# A nanobody against the tRNA-binding domain of phenylalanine–tRNA ligase

An aspartate in a target loop is the most distinctive residue of this site, ringed by side chains from the nanobody's CDR2 and CDR3. It belongs to the tRNA-binding domain of the phenylalanine–tRNA ligase beta subunit from Streptococcus pyogenes serotype M3. All structures and binding changes here are computed, not measured.

Target sequence: AEGLSKLVVGHVLSCEDVPETHLHLCQVDTGDETPRQIVCGAPNVKAGIKVIVAVPGARIADNYKIKKGKIRGMESLGMICSLQELGLSDSIIPKEFSDGIQILPDEAVPGDAIF

Starting nanobody: AVQLQASGGGFVQPGGSLRLSCAASGFTFSIRMMGWFRQAPGKEREFVSAITWSGGRTYYADSVKGRFTISRDNSKNTVYLQMNSLRAEDTATYYCAALGWSSVDSAEGVDYWGQGTQVTVSS

Structure prediction before any mutation:
Amino acid sequence: AEGLSKLVVGHVLSCEDVPETHLHLCQVDTGDETPRQIVCGAPNVKAGIKVIVAVPGARIADNYKIKKGKIRGMESLGMICSLQELGLSDSIIPKEFSDGIQILPDEAVPGDAIF
Amino acid sequence: AVQLQASGGGFVQPGGSLRLSCAASGFTFSIRMMGWFRQAPGKEREFVSAITWSGGRTYYADSVKGRFTISRDNSKNTVYLQMNSLRAEDTATYYCAALGWSSVDSAEGVDYWGQGTQVTVSS
């Protein structure tokens, strides 16, 4: 997975719906001292899951750089990733995950590097 | 360089129909969510519709549900917006956008913007 950088395991600690949007406001443990707030609109995001997080400065498919920013006035300190957005769409992907974010095994350790 | 070239706008009477197209280049189209936003004079750019890379999920602003249909053709790197039952309130510049799960229905999180195409609905 050349060209991908700064991807880490995250543990979604909380996941609140944002009224009148398709977005969720998540607090995600990425192995740092405090959780990262991350905005995510994926239909399968929920508290308790392990995910792939691209932190600010990360590079994903097409060398696109992830930046911190605000989404509807809420600070977002990273991106919770799908395999498609990482450019891994040709991997064996179960159909139920083809349009959502990638969920990792429960034993994945927050903060561990991915790729 | 990323380009999103929207077309298909024009003048139409209320109740009419238009079909917008947006041709994309400079990025891997088949792995990106695509969407449409619009901006009327004096207003903020607002979400209209979005579609996942496979086409398996679509999203619509409440104001356009049942009247607008988003679709995509990955073999042509093109996203479409079929607009039926048009109203004066639909008058705006319509912008094609490349986006993802971080932003879905929010303009602030759009990765790439097109130049837009004007839709004017007037009697």

Numbering is sequential along each chain, not by an antibody scheme. Each step changes the binder and is compared with the reference, the best design so far, which stays in place unless a step replaces it.

## The CDR3 core and its neighbours

Step 1 changes W to N at position 101 and D to S at position 105. W101 lies against target G41, A42, P43, D99 and G100, while D105 hydrogen-bonds to target H22 and pairs with R72. Put simply, the binder is predicted to hold far less tightly. No reliable pose emerges, plausibly because a broad ring and a charge disappear together.

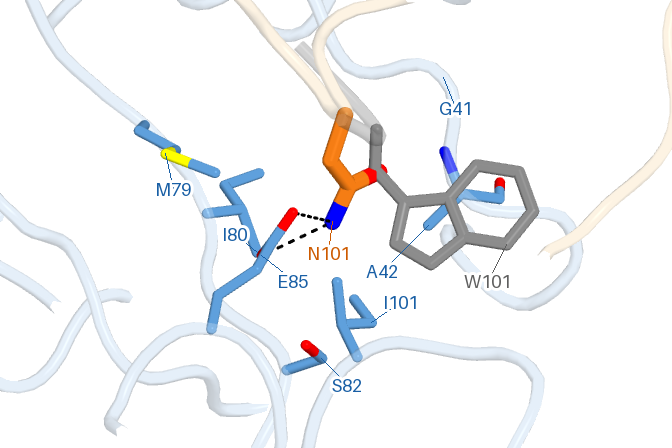
W to N at position 101 near target G41, A42 and E85, with the old side chain gray, the new one orange and target residues blue. These views use one predicted model apiece and draw its polar contacts as dashes; the description keeps to bonds found in a majority of the models.

Step 2 changes R to Y at position 32, which grazes target A61 and Y64, and Y to S at position 59, which rests on target H22. The pair greatly weakens predicted binding. The binder's placement becomes uncertain, and neither change can be singled out.

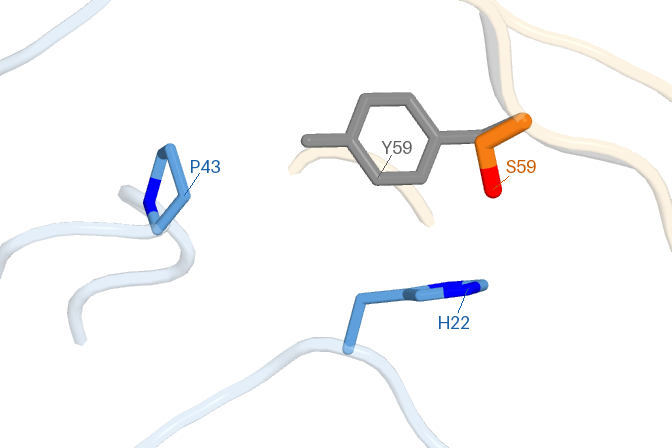
Y to S at position 59, overlaid on the earlier pose, near target H22 and P43.

Step 3 changes I to L at position 31, a CDR1 residue lying against target Q84. With leucine present, modelled binding appears sharply diminished. There is no trustworthy pose to explain so large an effect from an isomer.

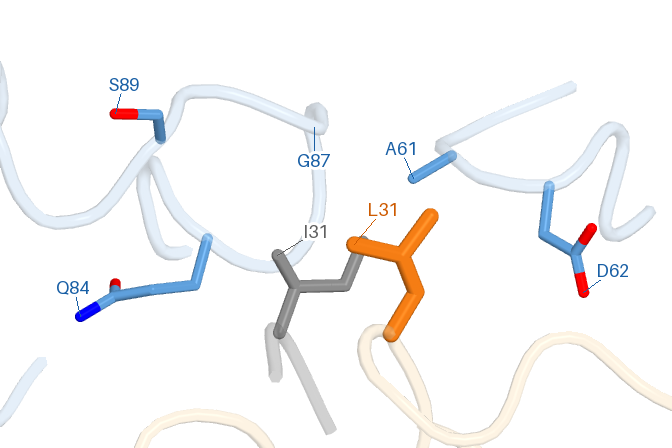
I to L at position 31, near target D62, Q84 and G87.

Step 4 changes W to K at position 101, beside target G41 through P43, and S to Y at position 106, which hydrogen-bonds to target R72. The binder is expected to stick far less tightly. It finds no dependable pose; a flexible, charged lysine may be a poor substitute for the ring, though tyrosine could also contribute.

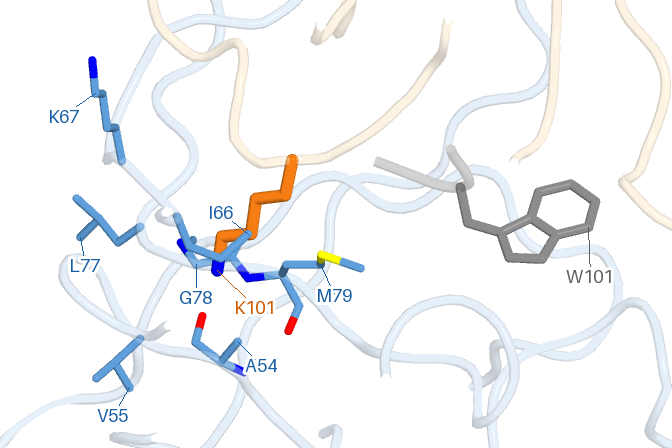
W to K at position 101, overlaid on the earlier pose, with target V55, I66 and M79.

Step 5 changes V to I at position 104, where CDR3 meets target L23 and G41. This change weakens computed binding. Isoleucine only skims those residues, binder W101 loses its hydrogen bond to target D99, and binder D105 its salt bridge to target R72. The extra methyl group may nudge the loop out of place.

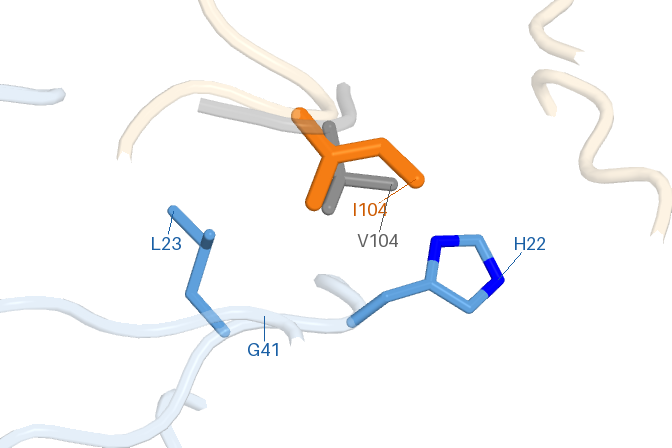
V to I at position 104, beside target H22, L23 and G41.

## CDR2 and the interface rim

Step 6 changes T to S at position 52, S to G at position 54 and D to L at position 111. T52 and S54 hydrogen-bond to target D99, and D111 to target Y64. In their presence, predicted binding appears much reduced. No pose is convincing, perhaps because glycine and leucine cannot supply side-chain hydrogen bonds.

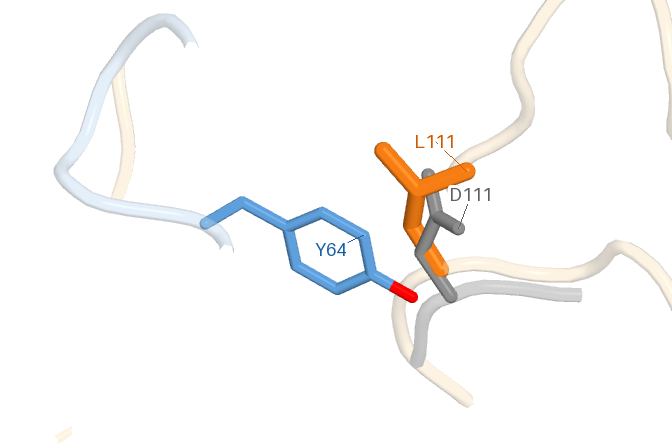
D to L at position 111, beside target Y64.

Step 7 changes T to S at position 52, G to A at position 56 and R to A at position 57. All border target D99, G56 only lightly, and R57 also leans on target P43. In short, the predicted grip is far looser. The pose is unresolved, and losing a positive charge beside the aspartate is one possible cause.

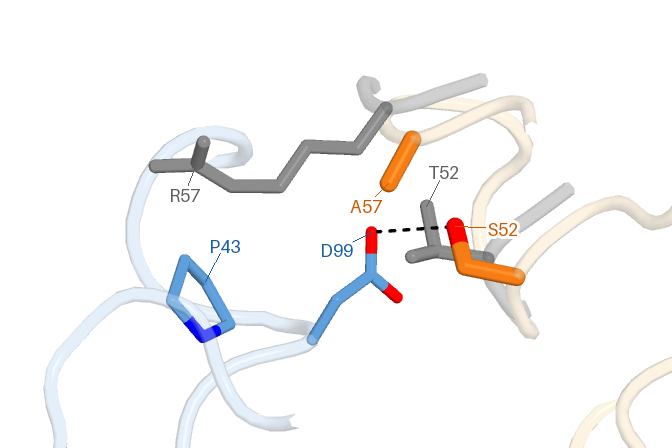
R to A at position 57 and T to S at position 52, with target P43 and D99.

Step 8 changes T to H at position 52, replacing a hydrogen-bond partner of target D99. This alone greatly weakens modelled binding. No clear pose remains, suggesting that a ring does not fit where the small hydroxyl side chain sits.

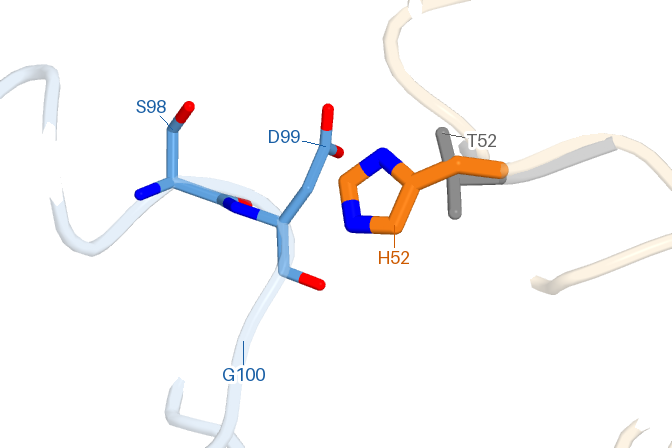
T to H at position 52, overlaid on the earlier pose, near target S98, D99 and G100.

Step 9 changes F to R at position 27, which just brushes target D62. With arginine there, computed binding falls steeply. The pose is uncertain, and so faint a contact does not explain the loss; phenylalanine may instead support CDR1's own fold.

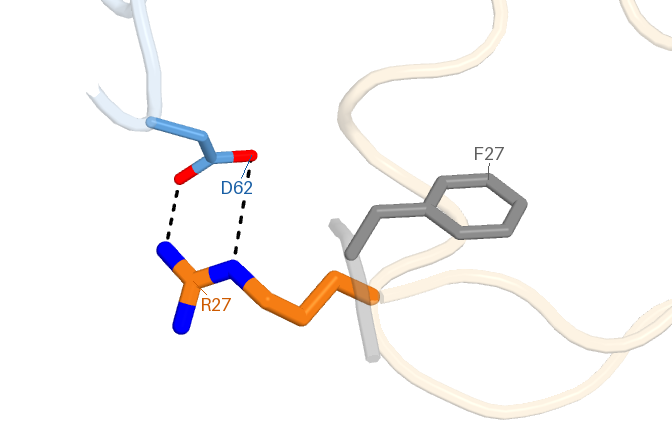
F to R at position 27, near target D62.

## The surfaces around target M79, Q84 and E85

Step 10 changes G to F at position 100, S to K at position 102 and V to I at position 104. The glycine scarcely reaches target E85, the serine skims target L23, V39, I71 and M79, and the valine meets target L23 and G41. Put simply, the binder is predicted to stick more tightly, and it becomes the reference.

Binder F100 now nestles against target I60, Y64, M79 and E85, and K102 against M79. Covering this largely hydrophobic patch probably outweighs the salt bridge lost to target R72. Binder I104 makes only light contact, and no change is isolated here.

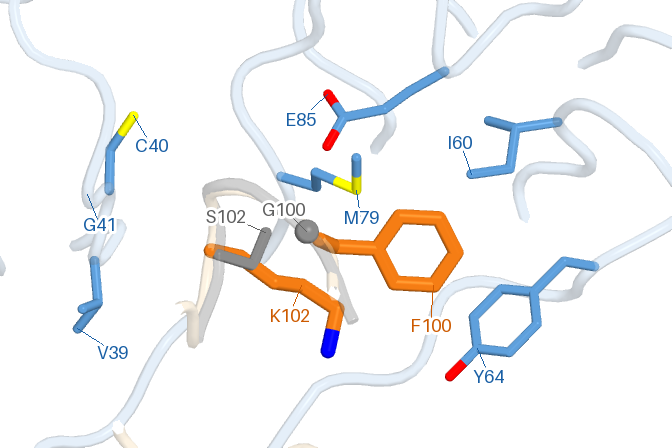
S to K at position 102 and G to F at position 100, with target I60, Y64, M79 and E85.

Step 11 changes W to S at position 53. This CDR2 tryptophan spreads over target S82, Q84 and E85 and hydrogen-bonds to S98 and D99. The change strengthens predicted binding and is carried forward. Serine hydrogen-bonds to target D90, and binder W101 regains contact with target D99. A small polar group may suit this acidic surface better than a bulky ring.

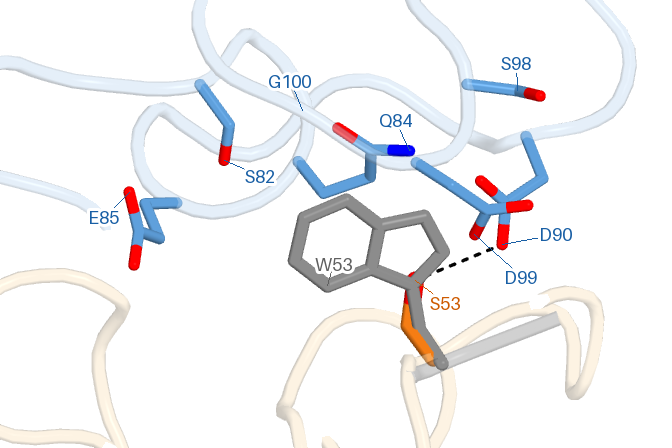
W to S at position 53, among target Q84, E85, D90 and D99.

Step 12 changes I to L at position 31, against target Q84, and S to G at position 103, against target I71. With both present, modelled binding appears enhanced, giving a new reference. L31 extends to target G87 and L88, G103 largely releases I71, and binder W101 gains target I101. Given step 3, leucine's value seems to depend on its surroundings, or the glycine may supply the gain.

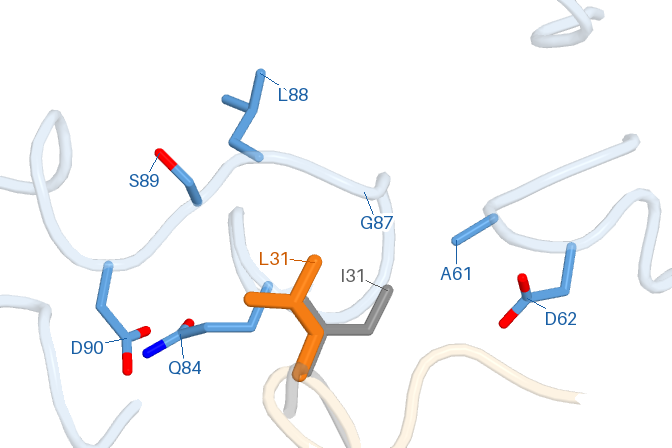
I to L at position 31, with target Q84, G87 and L88.

Step 13 changes F to G at position 100 and K to G at position 102, both lying on the patch around target M79. The binder is expected to hold less tightly. The glycines hardly reach the target, supporting the inference that this patch favors side chains that cover it.

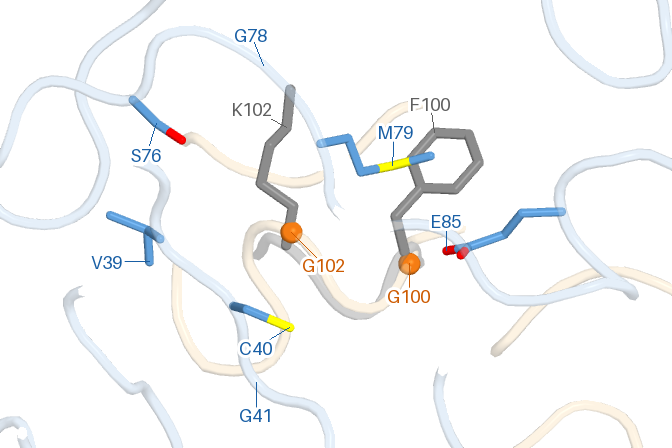
K to G at position 102 and F to G at position 100, near target V39, M79 and E85.

## Along CDR3 and across to CDR1

Step 14 changes D to Q at position 111, which rests against target Y64. This leaves predicted binding about as it is, and the reference stands. Glutamine keeps the contact, so the charge seems dispensable.

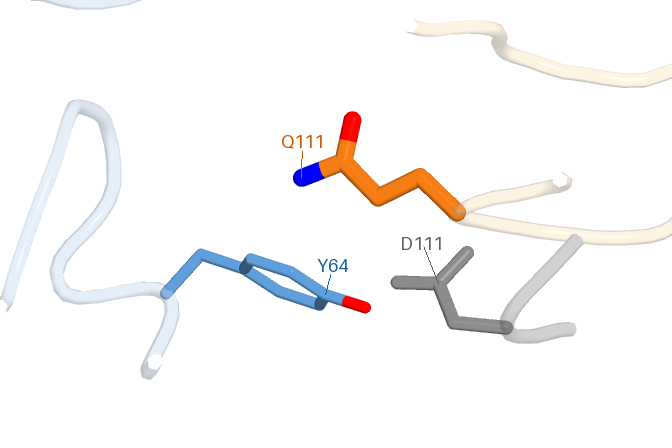
D to Q at position 111, beside target Y64.

Step 15 changes R to G at position 57 and W to Y at position 101, both in contact with target P43 and D99. With this pair, computed binding appears greatly diminished. Tyrosine preserves the backbone hydrogen bond to target G41 but loses target D99 and I101, while glycine gives up P43. Thinner coverage around the aspartate is a likely cause.

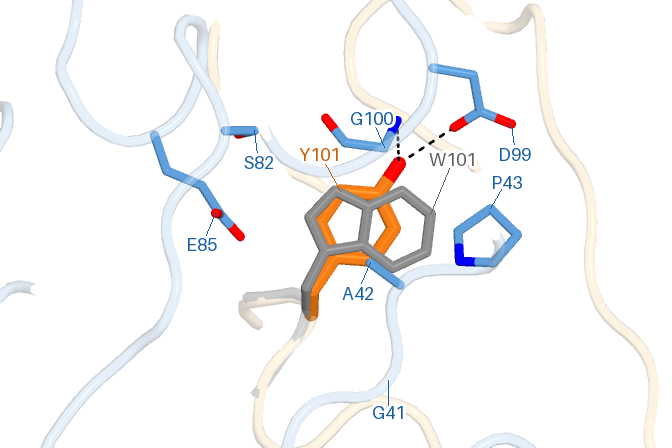
W to Y at position 101, with target G41, P43, S82 and D99.

Step 16 changes F to H at position 27, at the fringe of target D62, and E to I at position 108, which touches target I71 and hydrogen-bonds to R72's backbone. The predicted hold is far weaker. Isoleucine keeps I71 but loses the hydrogen bond, H27 has no lasting contact, and binder T28 loses its bonds to D62. Either loop could be responsible.

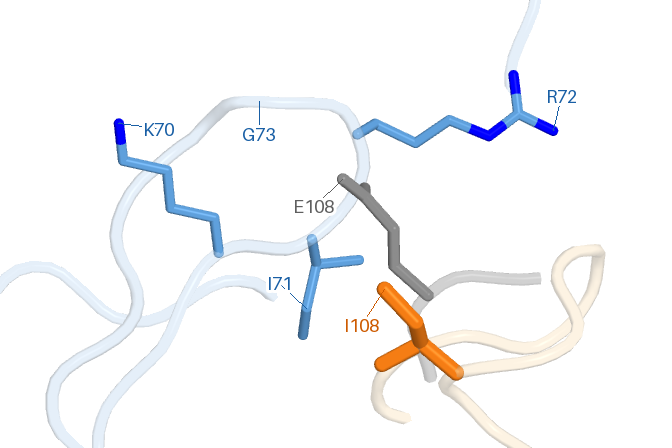
E to I at position 108, near target K70, I71 and R72.

Step 17 changes G to Y at position 109, which grazes target I71. This weakens modelled binding. Tyrosine and binder K102 both gain contact with I71, but binder W101 loses target I101. The loop may depend on glycine's flexibility.

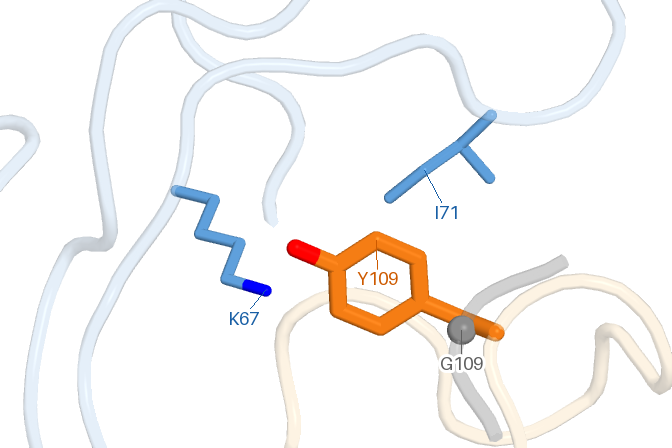
G to Y at position 109, with target K67 and I71.

Step 18 changes T to I at position 28, which hydrogen-bonds to target D62, and D to E at position 105, which engages target T21, H22 and R72. In their presence, predicted binding appears much poorer. Isoleucine keeps the backbone bond to D62 but lacks a hydroxyl, and glutamate loses the R72 salt bridge. Reach may matter as much as charge, though the changes are not separated.

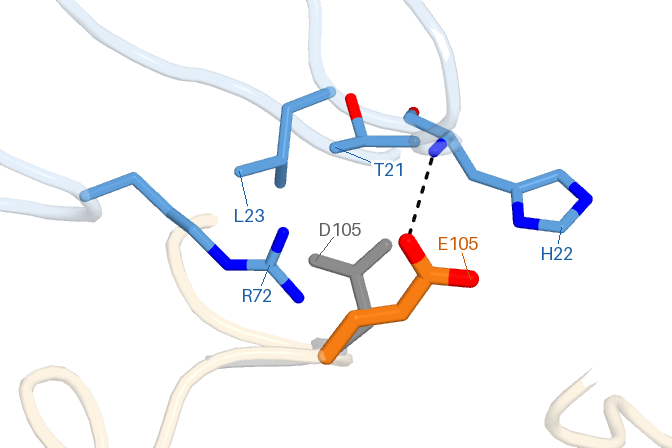
D to E at position 105, among target T21, H22 and R72.

Step 19 changes M to I at position 33, which lightly touches target E85, and D to Q at position 111, against target Y64. Put simply, the binder is predicted to stick more tightly, and both changes are kept. Q111 stays on Y64, while I33 makes no stable target contact. Binder K102 and I104 settle against target I71 and G41 respectively, though T28 loses its bonds to target D62. Since glutamine alone is neutral in step 14, isoleucine probably contributes indirectly, perhaps by repositioning CDR3.

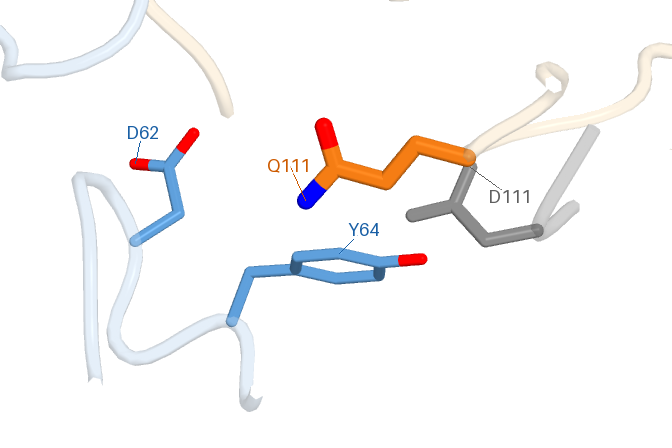
D to Q at position 111, with the old binder overlaid on the new pose, near target D62 and Y64.

## The whole interface

The design from step 19 is the best overall, with a confidently modelled interface and far better predicted binding than the start. It carries L31, I33, S53, F100, K102, G103, I104 and Q111.

Final nanobody: AVQLQASGGGFVQPGGSLRLSCAASGFTFSLRIMGWFRQAPGKEREFVSAITSSGGRTYYADSVKGRFTISRDNSKNTVYLQMNSLRAEDTATYYCAALFWKGIDSAEGVQYWGQGTQVTVSS

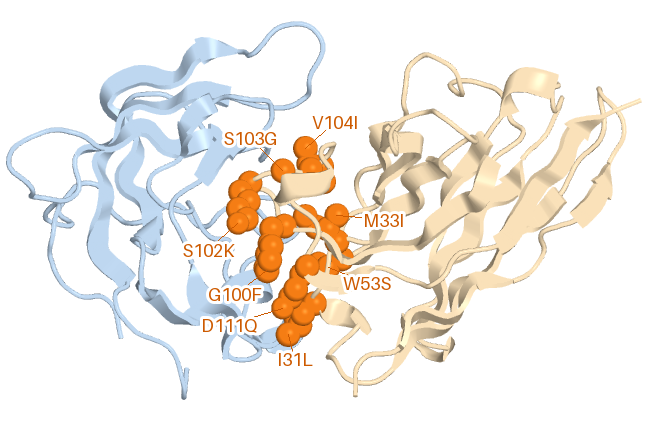
The final complex, with the target pale blue, the binder pale orange and side chains that differ from the start as orange spheres.

The predictions favor an interface carried by CDR3: tryptophan at 101 against target G41 through P43, an aromatic ring at 100 and a long side chain at 102 over target M79, and aspartate at 105 beside target H22 and R72. Around target D99 they favor small hydroxyl side chains at binder positions 52, 53 and 54, with arginine at 57. Position 111 accepts aspartate or glutamine, while preferences at 31 and 104 appear to depend on context.

Much of this rests on combined changes. Within that limit, the predictions argue against replacing binder F27 or W101, placing rings at 52, 53 or 109, and removing the polar partners of target D99 and R72.